The target was a DUF2239 domain-containing protein from Pseudomonadota: MTDATSTPGLTAFLGCTRIAQGPRERVLADLRRRNDNPPALVFDDASGERVELDLWSTAPAPAADGGARPARGVGRPRLGVVAREVTLLPRHWDWLSRQPGGASVALRRLVEDARRVYADRDAARAAREAAYGFMSSVASALPGFEEASRALFAGDPERFAAHLSGWPADVADYARHLARGAWAAVPEQAS

The starting binder was a 63-residue minibinder: MDFEEEDKRHFNIMFDFFKSIMENAESEEEYEEELEDFMRFSIKLMRQRMREYLRYRRRYRRR

A model of the two together, with the target as the first chain:
Amino acid sequence: MTDATSTPGLTAFLGCTRIAQGPRERVLADLRRRNDNPPALVFDDASGERVELDLWSTAPAPAADGGARPARGVGRPRLGVVAREVTLLPRHWDWLSRQPGGASVALRRLVEDARRVYADRDAARAAREAAYGFMSSVASALPGFEEASRALFAGDPERFAAHLSGWPADVADYARHLARGAWAAVPEQAS
Amino acid sequence: MDFEEEDKRHFNIMFDFFKSIMENAESEEEYEEELEDFMRFSIKLMRQRMREYLRYRRRYRRR
């Protein structure tokens, strides 16, 4: 395994062959140059979702820094806090008010802690969904696809890998990449 | 063009996954979360599949 698929971006498949990988603009340029018919399938490396690229109707994509729709998952402008009304039971407010820093500080801390716990479970689920979305688009006719899919949802990495061993390398490598987080979801507590 | 056969495989795999959720959930809250995640994912895949089918039909309109 010699490719560097750790960089987030897009990956394009024509049949079972990876033909492009990288930032959106690079993949778009590569696909335009190839001009395949039917066009390659494009996937988001993080989500495994199919991505529609406009290959023929536009000059090179608008400058990336000009993308006015920053689906930036961040970009909170004002000091990072926003007031909202929240209704809790009186006992909850009483407890929060006694915590160090007062109710707002305590609630922010609790929400942030909960986000960390759920992020691990959410990441594993997202990885399984990404891997299956890709496999069902590109690998559904490969031997062992159904068993690999069942192993994926069962959280069984050894069984999953066993069924991928006969697949075209590009497909197997990308499926393993997308599923990488699926297996480390829940460390058991130390005894 | 074997859309029907591919769809049958997809449903069988998703059905097995759904059965696993029902068998392994340890609380009503866990079941509700898993079910909502399962349904959201299934709808996303079906919408993508629908778009592929419509694209195929436009390409081969009126035979």
């Amino acid at each position: 395994m010699t490719d560097a698929t750790s960089t987030p971006g897009l990956t394009a498949f024509l049949g079972c062959t990876r033909i492009a990988q990288g930032p959106r603009e690079r993949v778009l340029a590569d696909l335009r140059r190839r001009n395949d018919n039917p066009p390659a399938l494009v996937f988001d490396d993080a989500s495994g979702e199919r991505v529609e690229l406009d290959l023929w109707s536009t000059a090179p994509a608008p400058a990336a820094d000009g993308g006015a729709r920053p689906a930036r998952g961040v970009g909170r402008p004002r000091l990072g806090v926003v007031a909202r009304e929240v209704t809790l039971l009186p006992r909850h407010w009483d407890w929060l008010s006694r915590q160090p820093g007062g109710a707002s500080v305590a609630l922010r801390r609790l929400v942030e802690d909960a986000r960390r716990v759920y992020a691990d479970r959410d990441a594993a689920r997202a990885a399984r969904e990404a891997a299956y979305g890709f496999m069902s688009s590109v690998a559904s006719a490969l031997p062992g696809f159904e068993e690999a899919s069942r192993a994926l949802f069962a959280g069984d990495p050894e069984r999953f890998a066993a069924h991928l061993s006969g697949w075209p390398a590009d497909v197997a490598d990308y499926a393993r990449h997308l599923a990488r987080g699926a297996w480390a979801a829940v460390p058991e507590q130390a005894s | 063009m074997d859309f029907e056969e591919e769809d049958k495989r997809h449903f069988n795999i998703m059905f097995d996954f759904f059965k696993s959720i029902m068998e392994n959930a340890e609380s009503e809250e866990e079941y509700e979360e898993e079910l909502e995640d399962f349904m959201r994912f299934s709808i996303k895949l079906m919408r993508q599949r629908m778009r592929e089918y419509l694209r195929y039909r436009r390409r081969y309109r009126r035979r």

Two binder helices lay against a site formed by the target's helical residues Arg125 to Ser136 and Phe145 to Phe153, with neighbouring loops that included Glu49, Arg50 and Glu52. Each step mutated the template, meaning the best binder so far. All structures and changes in binding described here were predicted, not measured.

Step 1 was Glu33→Arg + Phe41→Val. Glu33 had grazed target Tyr118, while Phe41 rested against target Glu129, Tyr132 and Phe153. Introduced into the template, the pair produced a large predicted loss in binding. No reliable pose emerged. Valine may have been too small to replace the ring, though the charge reversal could also have contributed.

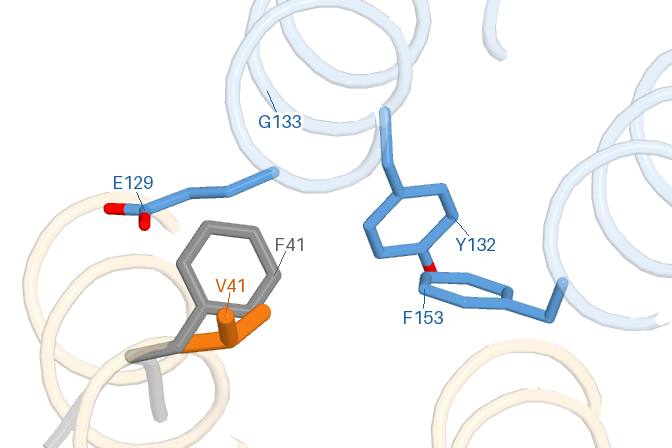
Phe41→Val beside target Glu129, Tyr132 and Phe153, with the old side chain gray, the new one orange and target residues blue. Dashes in these pictures mark polar contacts in a single prediction; the description keeps to bonds found in a majority of the models.

Step 2 was Asp37→Val + Arg40→Met. Asp37 had formed a salt bridge with target Arg125, whose like charge lay near Arg40. The pair was likely a major setback. The complex could not be modelled confidently; losing a polar partner for Arg125 perhaps outweighed any relief of repulsion.

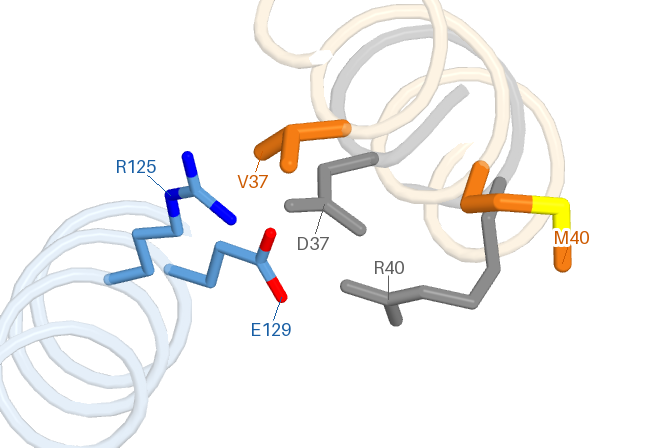
Asp37→Val + Arg40→Met near target Arg125 and Glu129.

Step 3 was Ile13→Val + Glu52→Phe. Ile13 had nestled among target Tyr132, Phe145, Glu146, Ser149 and Phe153, and binder Glu52 had paired with target Arg50. One would have expected this variant to bind about as tightly as the template. Valine kept every neighbour but Phe145, Phe52 found no lasting partner, and binder Met14 lost target Phe153. Those contacts seemed dispensable here.

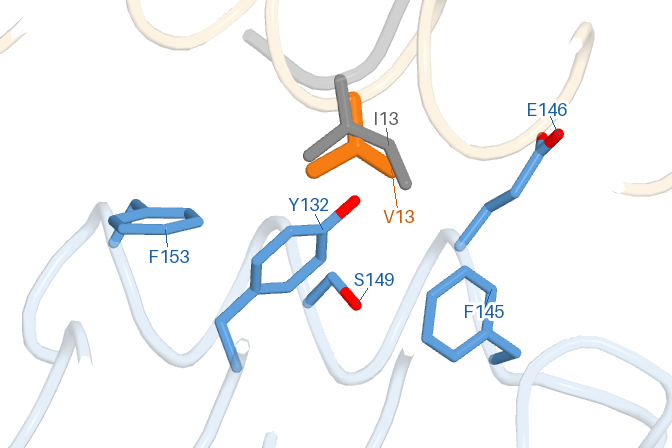
Ile13→Val among target Tyr132, Phe145 and Phe153.

Step 4 combined Phe41→Asp + Arg55→Tyr, replacing the ring against target Tyr132 and Phe153 and an arginine that bridged to target Glu52 near target Arg50. The computed verdict was strongly detrimental. There was no dependable pose. A carboxylate plausibly suited neither the aromatic patch nor nearby target Glu129.

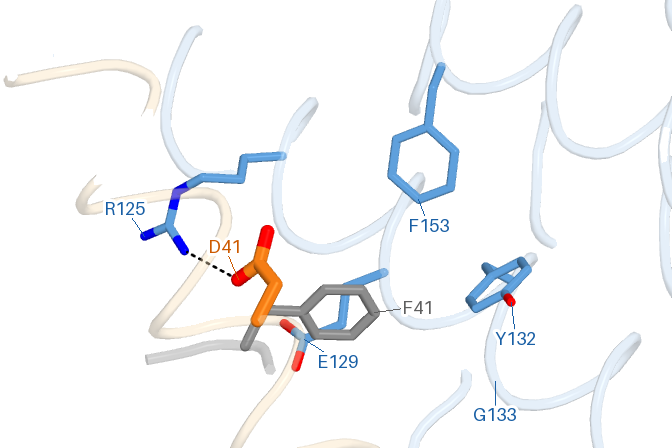
Phe41→Asp near target Glu129, Tyr132 and Phe153.

Step 5 was Arg9→Tyr + Phe17→Glu. These residues had leaned on target Glu146 and Phe153, respectively. Together the mutations produced a large predicted loss in binding. With no trustworthy pose, contacts could not show which was responsible.

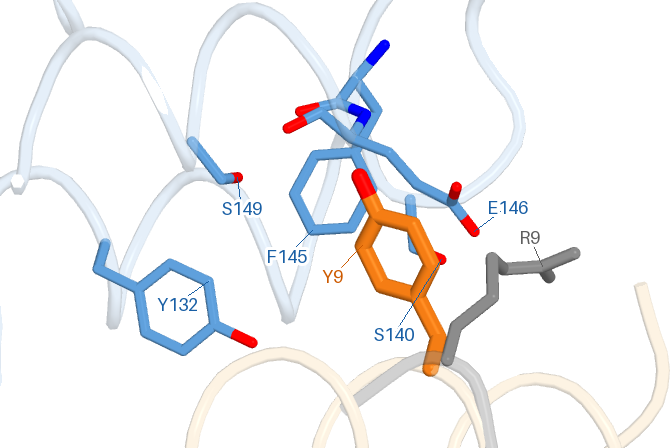
Arg9→Tyr, overlaid on the earlier pose, near target Ser140, Phe145 and Glu146.

Step 6 was Glu6→Gln + Asp37→His. Glu6 had brushed target Ser140, and Asp37 had paired with target Arg125. This was likely an improvement, and it became the template. Gln6 remained a marginal contact, but His37 lay against Arg125 and hydrogen-bonded to it, while binder Glu34 took up the salt bridge. Sharing the arginine between two partners may have helped, though neither mutation was tested alone.

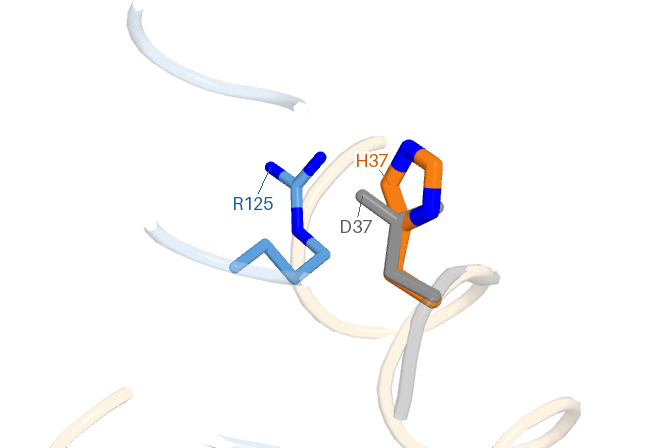
Asp37→His beside target Arg125.

Step 7 was Arg9→Leu + Arg59→Gln. Arg9 had touched target Glu146 and hydrogen-bonded to the backbone of target Ser140; Arg59 had hydrogen-bonded to target Asn37 and touched Pro38. Binding was expected to match the template's. Leu9 settled against target Phe145 and Glu146, while Gln59 only skimmed Asn37. Nonpolar contact perhaps offset the missing hydrogen bonds.

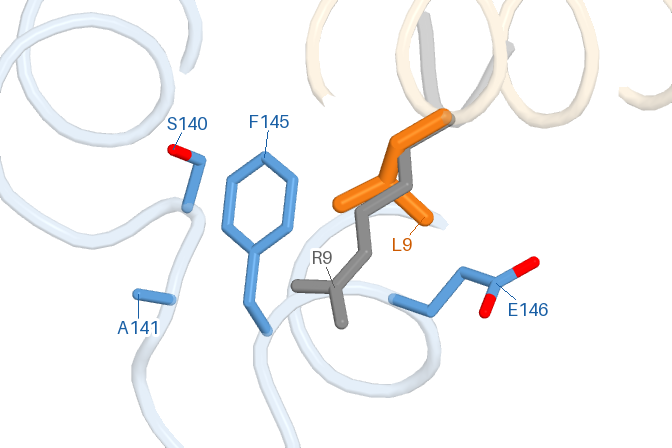
Arg9→Leu near target Ser140, Phe145 and Glu146.

Step 8 was Lys44→Arg + Arg51→Lys. Lys44 had paired with target Glu49, and Arg51 had no regular partner. The computed verdict was inconsequential. Arg44 reached both target Glu49 and Glu129, Lys51 stayed free, and binder Arg9 bridged to target Glu146. Extra salt bridges may have added little because water competes for surface charges.

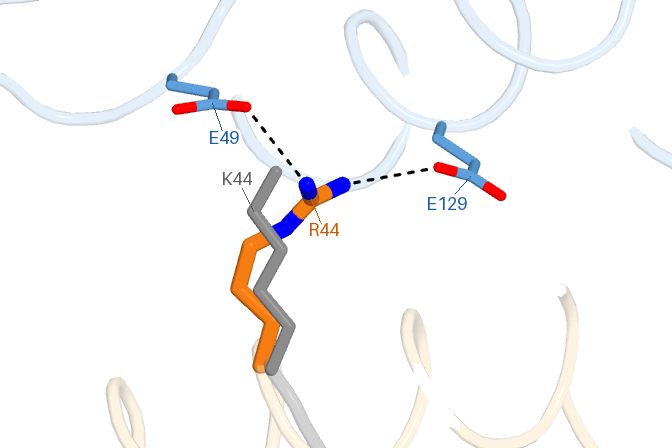
Lys44→Arg with target Glu49 and Glu129.

Step 9 was Glu33→Trp + His37→Tyr. In this template, Glu33 had paired with target Arg121 and His37 with target Arg125. Introducing both produced a large predicted loss in binding. No convincing pose remained. Removing an acid and adding two bulky rings possibly suited these arginines poorly.

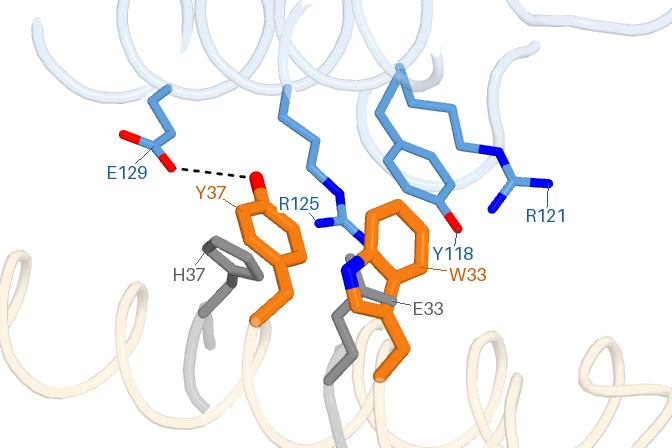
Glu33→Trp + His37→Tyr near target Tyr118, Arg121 and Arg125.

Step 10 paired Ile13→Val + His37→Tyr, altering the residues against target Phe145 and Arg125. It was likely a setback. Val13 again lost Phe145. Tyr37 touched Arg125 but hydrogen-bonded to target Glu129 instead, and new salt bridges linked binder Glu33 to Arg125 and binder Lys44 to Glu129. The contacts did not clearly explain the decline.

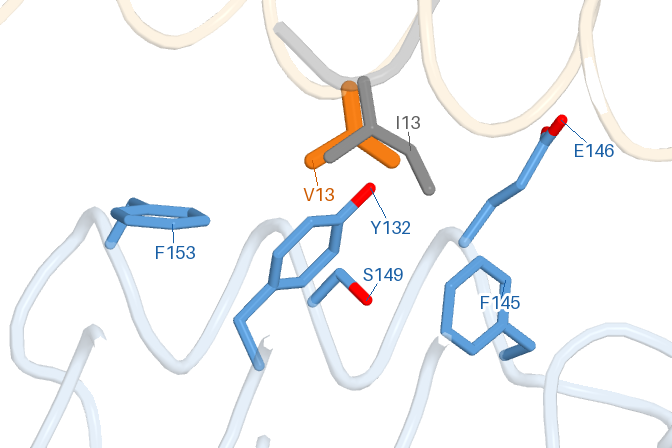
Ile13→Val beside target Tyr132, Phe145 and Phe153.

Step 11 was Glu26→Lys + Phe41→Asn. Glu26, in the binder's loop, had grazed target Glu188; Phe41 had spanned target Glu129, Tyr132 and Phe153. One would have expected weaker binding than the template's. Lys26 had no stable partner, and Asn41 retained only Glu129. All three replacements of Phe41 had accompanied losses, suggesting that its aromatic packing mattered.

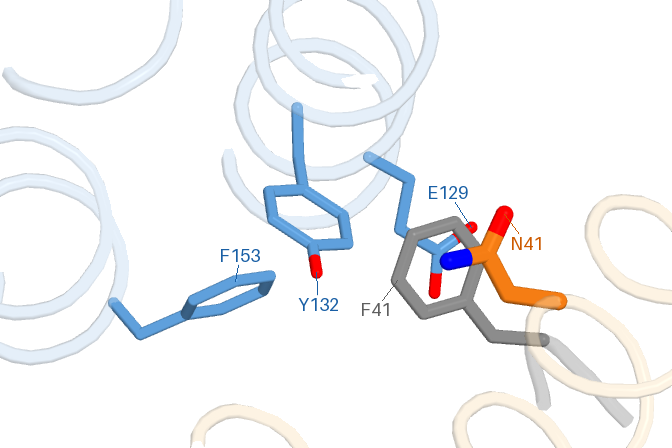
Phe41→Asn near target Glu129, Tyr132 and Phe153.

Step 12 was His37→Tyr + Gln48→Arg, at residues that had touched target Arg125 and Arg50, respectively. The modelled effect was negligible. Tyr37 repeated its step 10 contacts, with the same added salt bridges, and Arg48 shifted to target Gly133. Binder Met14 and Phe41 lost target Tyr132, so gains and losses may have cancelled.

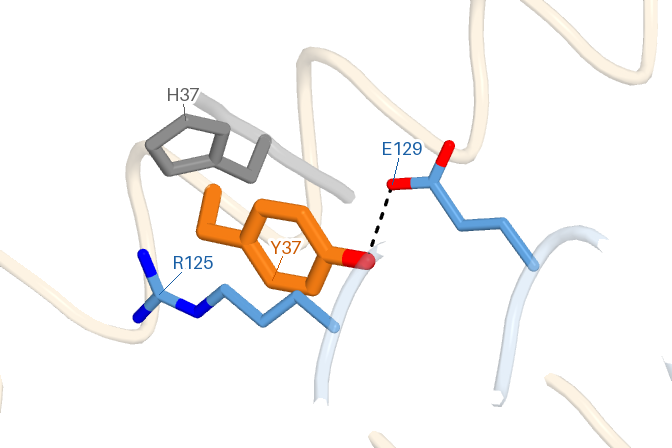
His37→Tyr with target Arg125 and Glu129.

Step 13 was His37→Tyr + Met50→Phe. His37 had hydrogen-bonded to target Arg125, whereas Met50 had no steady partner. The pair produced no net change in predicted binding. Phe50 stayed unengaged, Tyr37 again bonded to target Glu129, and Phe41 lost target Tyr132. Tyrosine thus seemed tolerable, casting suspicion on Trp33 in step 9.

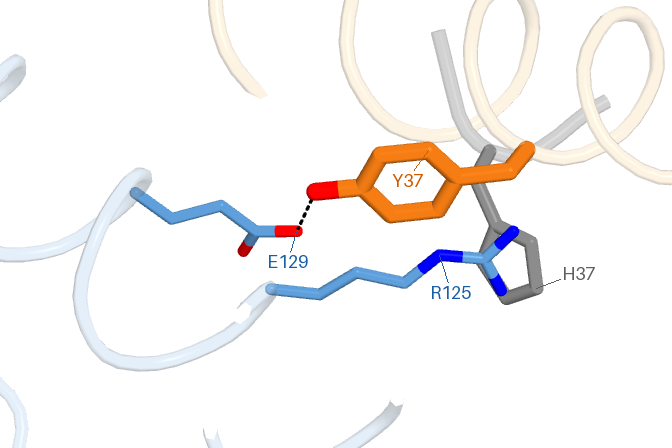
His37→Tyr beside target Arg125 and Glu129.

Step 14 was Phe17→Glu + Arg55→Lys. Phe17 had rested on target Phe153, and Arg55 had bridged to target Glu52. This was likely a wash. Both contacts survived, although Phe41 lost Phe153. Lys55 escaped the like charge of target Arg50, and binder Arg9 gained target Phe145. Phe17 appeared replaceable on this template, so step 5 may have reflected Tyr9 or its different background.

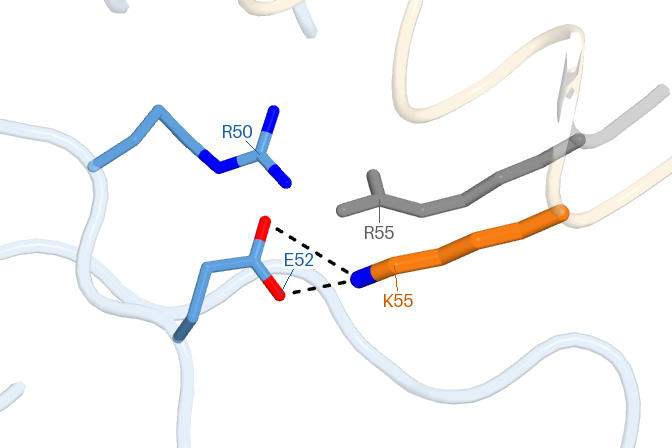
Arg55→Lys near target Arg50 and Glu52.

Step 15 was Leu45→Ile + Glu52→Asp. Leu45 had touched target Tyr132, and binder Glu52 had paired with target Arg50. The variant was expected to bind more tightly and became the template. Both contacts persisted, and binder Gln6 settled against target Ser140. The reshaped side chains perhaps seated the helices better, but the contacts offered little explanation.

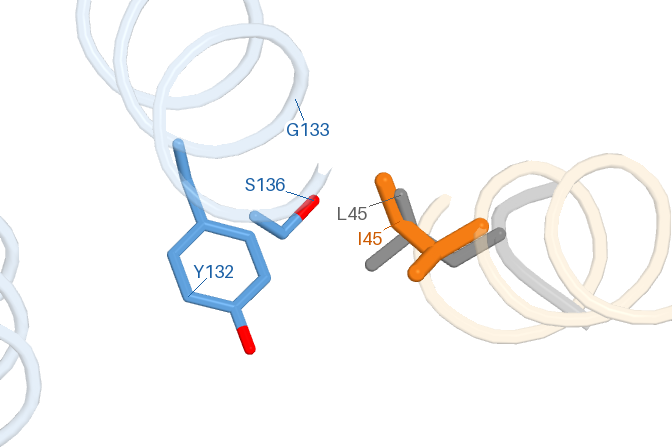
Leu45→Ile near target Tyr132, Gly133 and Ser136.

Step 16 was Asn12→Arg + Ser20→His. Asn12 had skimmed target Arg150, and Ser20 had no regular contact. The computed verdict was neutral. Arg12 formed a salt bridge with target Glu146, His20 stayed free, and binder Lys44 leaned on target Glu49. Gln6 lost a hydrogen bond to target Ser140, possibly offsetting these gains.

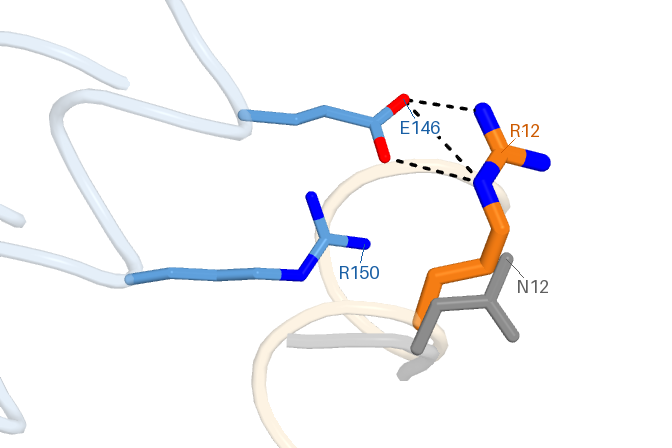
Asn12→Arg near target Glu146 and Arg150.

Step 17 combined Asn12→Arg + Ile13→Val, at residues that had grazed target Arg150 and filled the space between target Tyr132, Phe145 and Phe153. The pair produced a predicted gain in binding and became the template. Arg12 bridged to target Glu146, Val13 gave up Phe145, and Gln6 again lost its Ser140 bond. Neither mutation had brought a gain with other partners, so the smaller valine may have helped the new bridge settle.

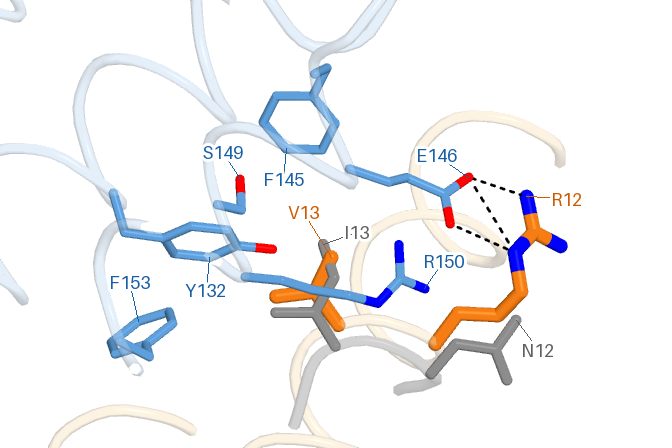
Asn12→Arg + Ile13→Val near target Phe145, Glu146 and Arg150.

Step 18 was Ile45→Ser + Arg51→His. In this template, Ile45 had lightly touched target Tyr132, Gly133 and Ser136, and Arg51 had brushed target Glu52. It was likely a setback, and was not kept. Ser45 made no lasting contact, His51 remained marginal, and binder Arg9 gained a hydrogen bond to the backbone of target Ser140. Serine may have removed useful nonpolar cover or weakened the helix.

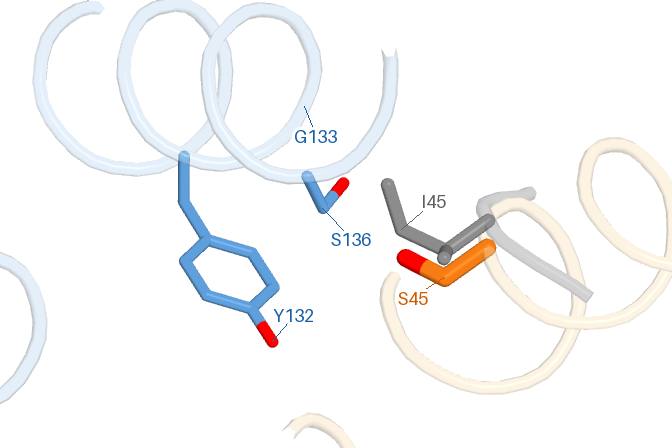
Ile45→Ser near target Tyr132, Gly133 and Ser136.

The best design overall came from step 17 and carried Glu6→Gln + Asn12→Arg + Ile13→Val + Asp37→His + Leu45→Ile + Glu52→Asp. It had a confidently modelled interface and was predicted to bind far better than the start.

Its sequence was: MDFEEQDKRHFRVMFDFFKSIMENAESEEEYEEELEHFMRFSIKIMRQRMRDYLRYRRRYRRR

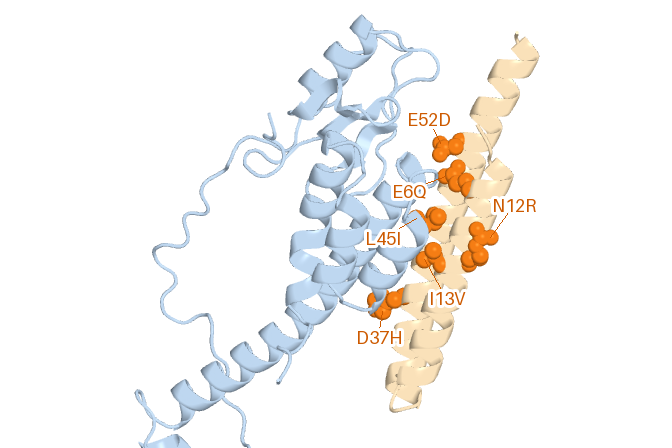
The final complex, with the target pale blue, the binder pale orange and side chains changed from the start as orange spheres.

The predictions favored covering target Tyr132 and Phe153 with nonpolar side chains: phenylalanine at binder position 41, a branched residue at 13, and isoleucine nearby at 45. Binder His10, which hydrogen-bonded to Tyr132, and Met14 also served this patch but were never varied.

Around that core, they favored polar partners for the target's charges: binder His37 and Glu34 for Arg125, Arg12 (alongside Val13) for Glu146, Asp16 for Arg150 and Asp52 for Arg50. Basic residues at binder positions 44 and 55 met target Glu49 and Glu52, although extra salt bridges did not reliably help.

The predictions disfavored variants with small or polar residues at binder position 41, serine at 45, valine at 37, tyrosine at 9, or arginine or tryptophan in place of Glu33. Because mutations always came in pairs, each individual preference remained an inference, best supported for Phe41.